User: How can a nanobody grip a helical surface where nonpolar side chains lie among acidic and basic ones? The target is the morphology and auto-aggregation control protein from Pseudomonadota.

Target sequence: MTINLHELDAFAAVARHRSFRKAAAERGVSASALSHALRGLEERLGVRLLHRTTRSVTPTEAGLRLLARLTPALRDVADALVDITALQAEPVVRCA

Starting nanobody: EVQLVESGGGLVQPGGSLTLSCAASGFTNGILIMAWYRQAPGKKRELVAYIISDGITNYMKSVKGRFTISRDNAKNSVYLQMNSLRAEDTAVYYCAAIGSADLPWYWGQGTLVTVSS

Predicted complex (target, then binder):
Amino acid sequence: MTINLHELDAFAAVARHRSFRKAAAERGVSASALSHALRGLEERLGVRLLHRTTRSVTPTEAGLRLLARLTPALRDVADALVDITALQAEPVVRCA
Amino acid sequence: EVQLVESGGGLVQPGGSLTLSCAASGFTNGILIMAWYRQAPGKKRELVAYIISDGITNYMKSVKGRFTISRDNAKNSVYLQMNSLRAEDTAVYYCAAIGSADLPWYWGQGTLVTVSS
């Protein structure tokens, strides 16, 4: 069972926009492909993360709990990736 | 194919303003980080600012309060508004990005900013 960073980022984007269309446009995919990918994520997790109606997309209780932890986690990943770019082209490189 | 294309560089007087733009294309699963780096002659490339997919920003100390990074997610574009420019801001400015599915950094070709009287 594998959970990918892009799937988690996709869930956060849909939750932030409250819209598959807007999140899909941001990500360069179709809204149907994004919706299908997130259903696959929900299936692997065994819970629904989003309520979907014909007019709205909102996080479930599980979605809100995941988002609350995911948001700082994605920022920490981003900070780490930026931090290691300082090691590129350095005359002296320190490894952690 | 992933591409990052910078624009907006040029010659400007001290105290002036410029806006840099970077258009990203070819990312398939979103862009986790978009960033501006700069490299002055004889110096190492340094981070200027970055913006995360959720809109959180970070700036190097010397530009905080003068520069503003922003992101137009619909256009997959990032902007750097540079105000109160100083001679020390003279550099080639590079757009950089990392995708949430594609972890290697992608770099643009750079755009030259010259701050001179």

Expert: It has to cover the nonpolar patch while leaving nearby charges water or polar partners. Initially, binder Ile33, Leu47, Ile98 and Trp105 cover the target's Ala78, Leu81 and Val82, while polar groups reach its Asp9, Glu26 and Asp79. All structures and outcomes here come from computation, not measurement. Numbering is sequential along each chain, with no antibody scheme.

User: Taking that nanobody as the template, how would binding shift with Leu32Ile?

Expert: It is predicted to weaken. In CDR1, Leu32 only grazes target Leu5, Asp9, Val77 and Leu81, and the variant cannot be placed reliably. Branching nearer the backbone may disturb the loop.

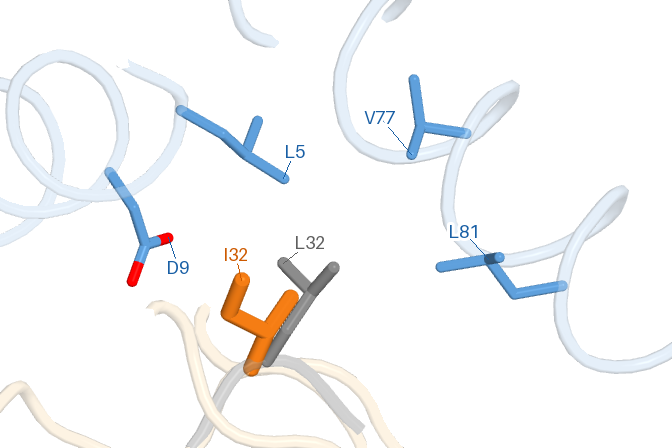
Leu32Ile overlaid on the template's pose near target Leu5, Asp9, Val77 and Leu81, with the old side chain gray, the new orange and target residues blue. In every panel, a dashed line is a polar contact in that particular model; the discussion ignores those that don't recur across predictions.

User: Does binding go down after Tyr50Lys?

Expert: Yes, predicted binding drops. Tyr50 in CDR2 hydrogen-bonds to target Asp79 and rests against Val82. Lysine could in principle pair with the acid, but no dependable pose emerges, suggesting that charge cannot replace the phenol.

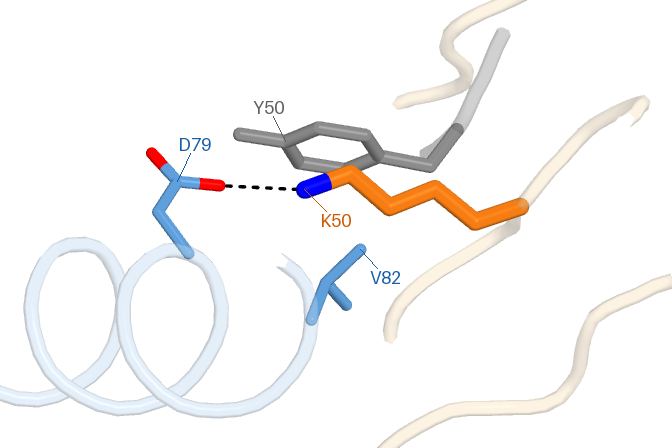
Tyr50Lys beside target Asp79 and Val82.

User: Were the binder to carry Ser100Ile, how would it fare?

Expert: Worse than the template, by prediction. Ser100 in CDR3 touches target His6 and hydrogen-bonds to Asp9. Isoleucine brings bulk without a hydroxyl, and its placement is uncertain.

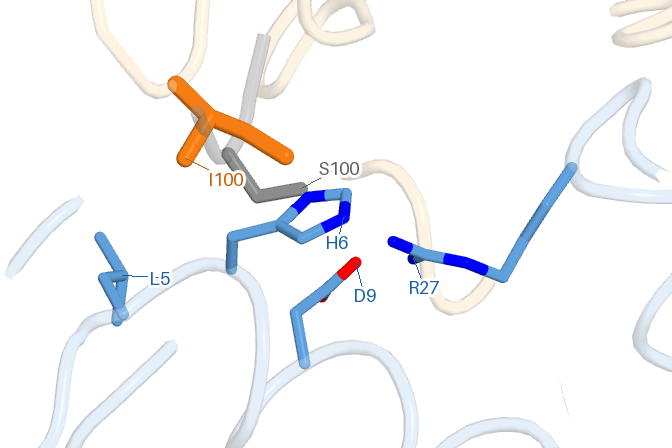
Ser100Ile among target Leu5, His6, Asp9 and Arg27.

User: Is Ser100His a favorable swap?

Expert: No, it is computed to be unfavorable. Histidine can form hydrogen bonds, yet no convincing complex results. Its ring may be too large for serine's place beside target Asp9.

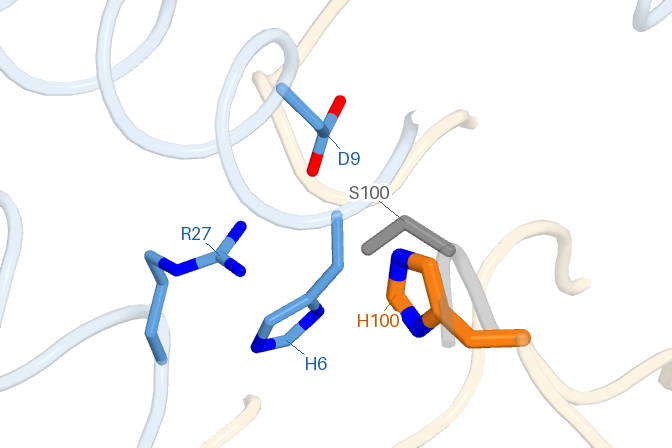
Ser100His near target His6, Asp9 and Arg27.

User: Would Ser100Asn help or hurt?

Expert: It is expected to hurt. Even this modest amide leaves the pose unsettled, so polarity alone seems insufficient against target His6 and Asp9.

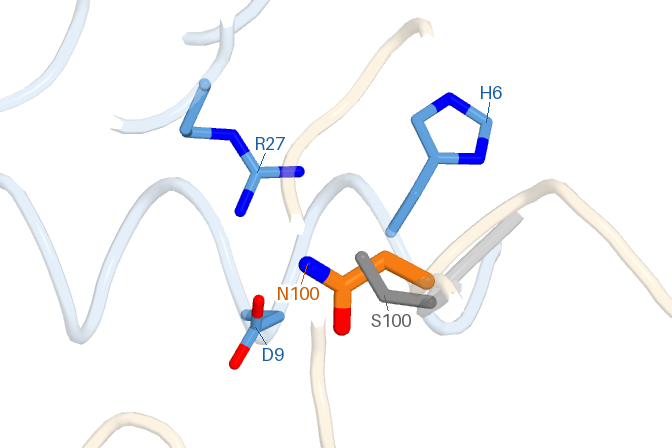
Ser100Asn overlaid near target His6, Asp9 and Arg27.

User: How would binding respond to Ile33Val?

Expert: It is predicted to strengthen, making this variant the template. In CDR1, isoleucine contacts target Ala78 and Leu81, while valine keeps only Ala78. Binder Asn73 gains a hydrogen bond to target Glu26's backbone, so perhaps the shorter side chain lets the nanobody settle differently.

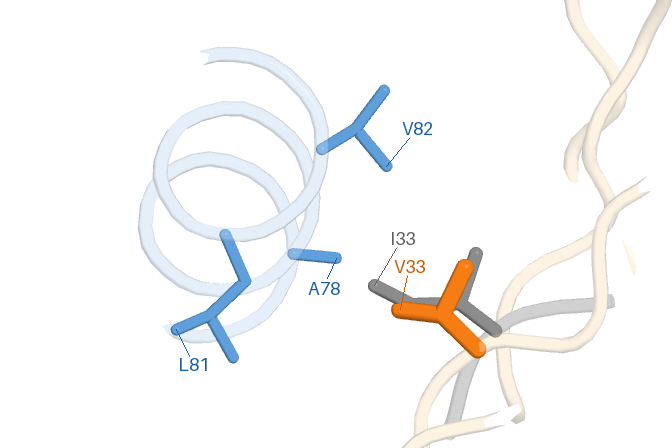
Ile33Val facing target Ala78, Leu81 and Val82.

User: Does Ser53Thr lower binding?

Expert: Yes, sharply, in the prediction. Ser53 in CDR2 hydrogen-bonds to target Asp9 and, through its backbone, to Arg16. Threonine retains a hydroxyl but yields no trustworthy pose, possibly because its methyl crowds this arrangement.

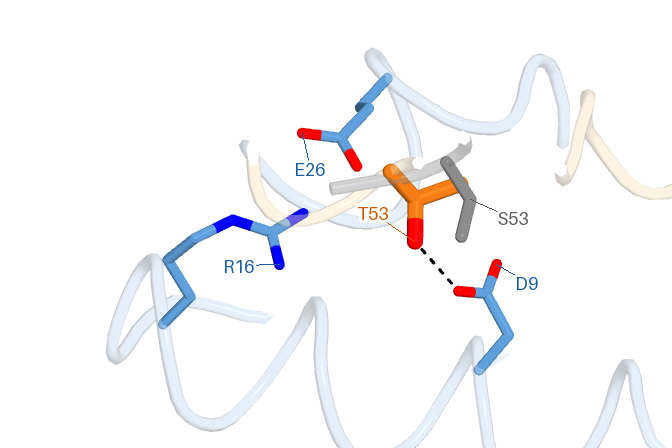
Ser53Thr with target Asp9, Arg16 and Glu26.

User: How would Tyr50Phe compare with the template?

Expert: It is modelled as far worse, with no reliable placement. The ring that meets target Val82 remains, but the hydroxyl that bonds to Asp79 is gone. Together with the lysine result, this suggests that ring and hydroxyl work as a unit.

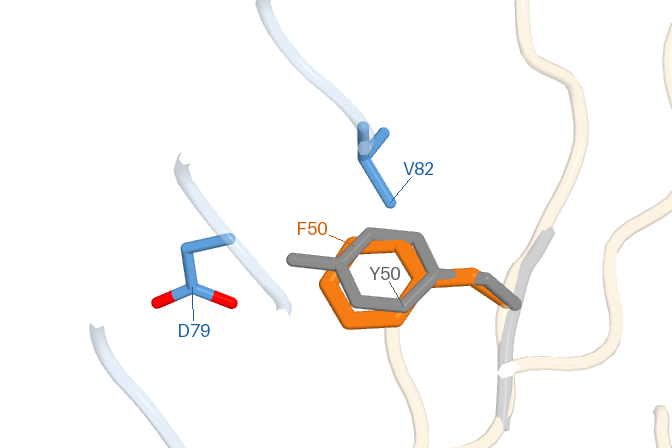
Tyr50Phe overlaid beside target Asp79 and Val82.

User: Does Asn29Ser favor binding?

Expert: It is predicted to be neutral, so the template keeps asparagine. In CDR1, serine still touches target His6 but loses the hydrogen bonds to His6 and Arg27. Those may be dispensable, or offset as binder Ser100 gains contact with target Asp9.

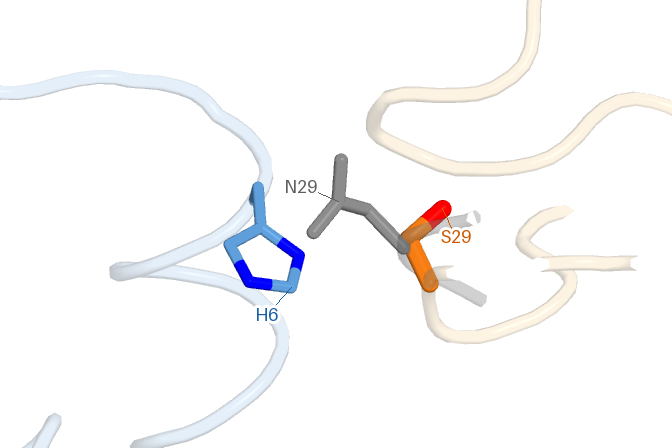
Asn29Ser next to target His6.

User: Does Ser53His help or hurt the interaction?

Expert: It is expected to hurt badly. The variant finds no clear pose, and an imidazole probably cannot fit where serine bonds to target Asp9 and Arg16.

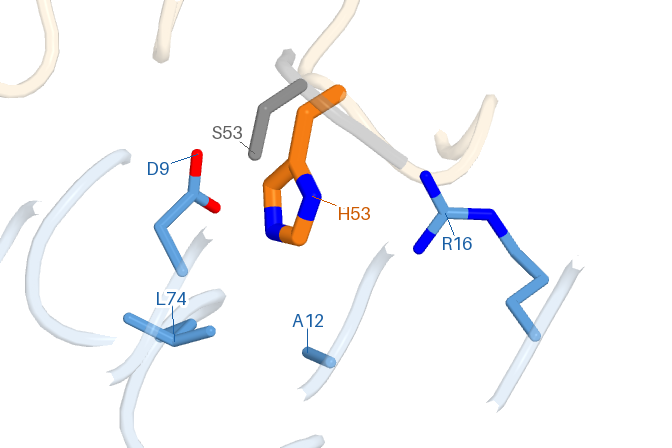
Ser53His among target Asp9, Ala12, Arg16 and Leu74.

User: What happens to binding with Ile56Ser?

Expert: Computed binding strengthens, and the swap joins the template. Ile56 in CDR2 leans on target Arg75, which serine merely brushes. Binder Asn73 also shifts its bond from target Glu26's backbone to its side chain. A small polar residue may suit the charged surroundings better.

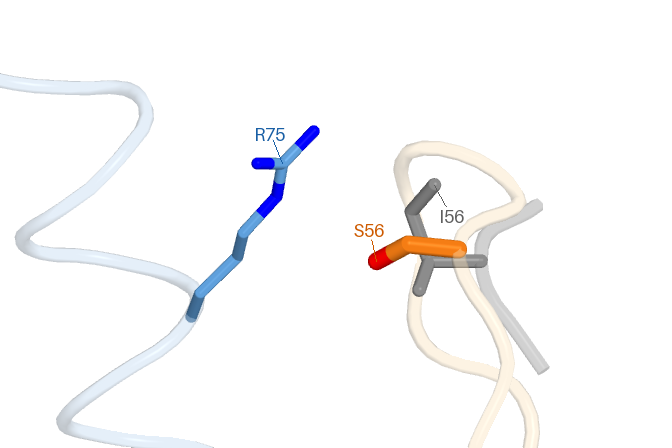
Ile56Ser beside target Arg75.

User: Does binding fall with Ser100Tyr?

Expert: Yes, it is predicted to fall. In this template serine contacts only target His6, whereas tyrosine also reaches Leu5 and hydrogen-bonds to Asp9. However, binder Ala101 loses target His6, and binder Asn73 loses its bond to Glu26. Accommodating the ring may cost more than it returns.

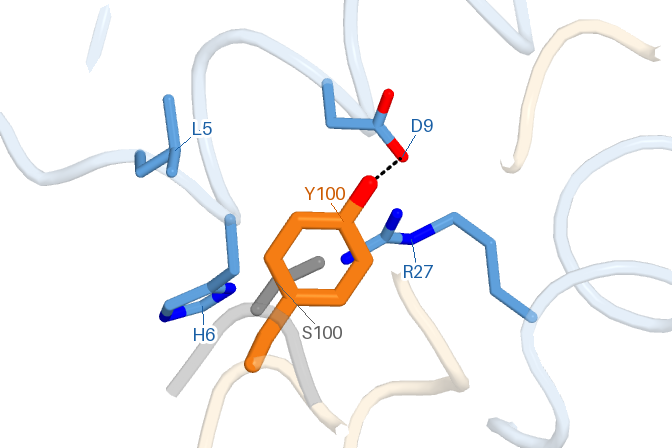
Ser100Tyr among target Leu5, His6, Asp9 and Arg27.

User: How would a binder carrying Asn29His fare?

Expert: On par with the template, by prediction, so the swap is not kept. Histidine preserves both the contact with target His6 and the backbone hydrogen bond to Arg27.

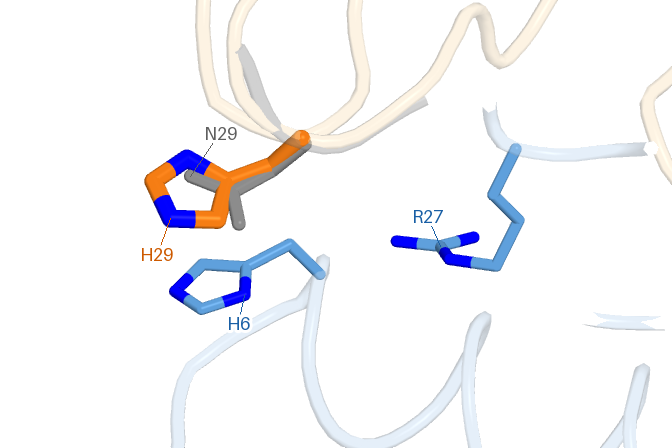
Asn29His with target His6 and Arg27.

User: Is Asn29Phe favorable?

Expert: No, it is computed to be strongly unfavorable, leaving the pose in doubt. Since serine and histidine are tolerated beside target His6, phenylalanine may be too large or too nonpolar.

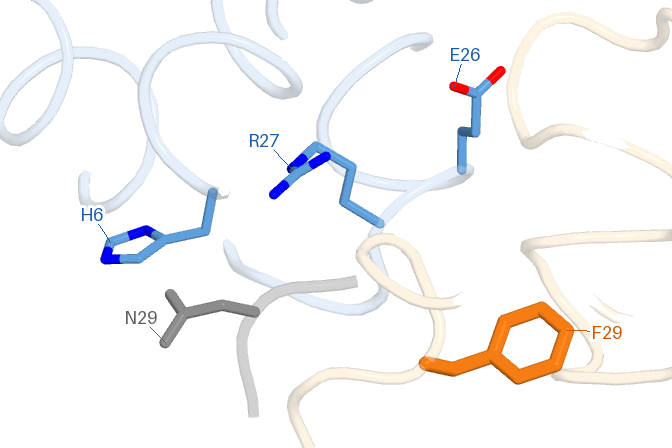
Asn29Phe overlaid near target His6, Glu26 and Arg27.

User: Would Ser53His help or hurt now that the template has Ser56?

Expert: It is again expected to hurt badly, with no credible pose. Trimming the nearby binder residue apparently makes no room beside target Asp9 and Arg16.

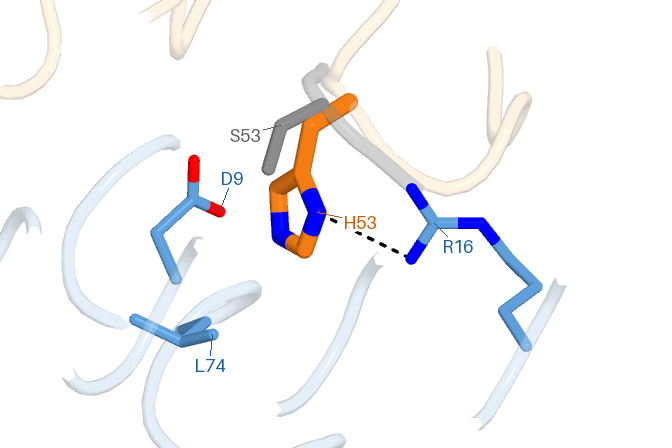
Ser53His near target Asp9, Arg16 and Leu74.

User: How would binding shift with Pro104Gln?

Expert: It is predicted to strengthen, and this becomes the template. Neither residue at this CDR3 position holds a lasting target contact. Elsewhere, binder Leu32 gains target Ala78 and binder Leu103 gains Leu5, while Trp105 gives up its packing and hydrogen bond with target Leu81. Removing proline's backbone constraint may let the loop rearrange.

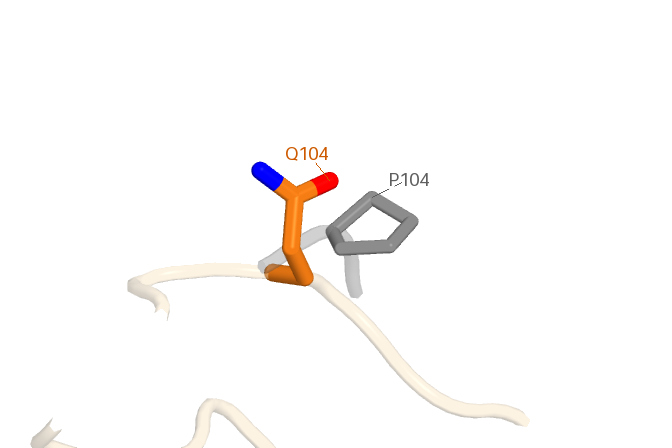
Pro104Gln, with no target residue close enough to draw.

User: Does Gly30Ile reduce binding?

Expert: Yes, modelled binding drops steeply. Gly30 in CDR1 skims target Arg27, while isoleucine presses against Asp9, Ala10 and Arg27. Binder Ser56 gains a hydrogen bond to target Arg75, but binder Asn29 and Leu32 lose their contacts. The added bulk plausibly displaces the loop.

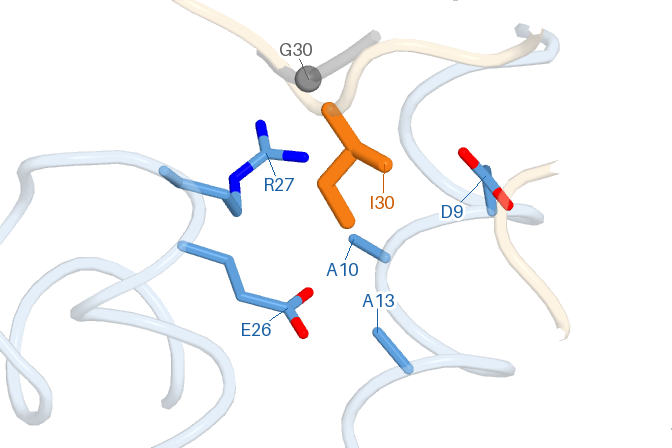
Gly30Ile among target Asp9, Ala10, Ala13, Glu26 and Arg27.

User: Which design ranks best overall?

Expert: The one carrying Ile33Val+Ile56Ser+Pro104Gln. It is predicted to bind far better than the start, with moderate confidence in its interface.

Final sequence: EVQLVESGGGLVQPGGSLTLSCAASGFTNGILVMAWYRQAPGKKRELVAYIISDGSTNYMKSVKGRFTISRDNAKNSVYLQMNSLRAEDTAVYYCAAIGSADLQWYWGQGTLVTVSS

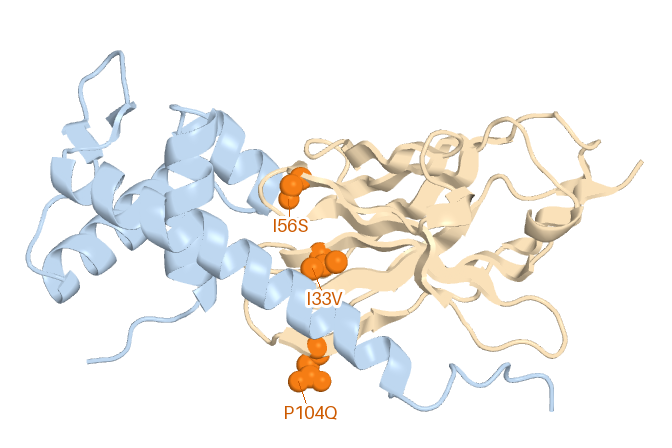
The whole final complex, target pale blue and binder pale orange, with Ile33Val+Ile56Ser+Pro104Gln as orange spheres.

User: What does this target want from a binder?

Expert: The predictions favor a nonpolar center, with binder Leu32, Val33, Leu47, Ile52, Ile98 and Trp105 covering target Ala78, Leu81 and Val82. Around it they favor precisely sized hydroxyl groups: Tyr50 for target Asp79, and Ser53 and Ser100 for target Asp9. Binder Asp54 also pairs with target Arg75, and binder Asn73 with Glu26, though no swap tests either.

Within the binder, they prefer valine to isoleucine at 33, serine to isoleucine at 56, and glutamine to proline at 104, while 29 accepts asparagine, serine or histidine. They argue against enlarging Gly30, Ser53 or Ser100, even when that adds contacts, and against replacing Tyr50 or placing phenylalanine at 29 or isoleucine at 32.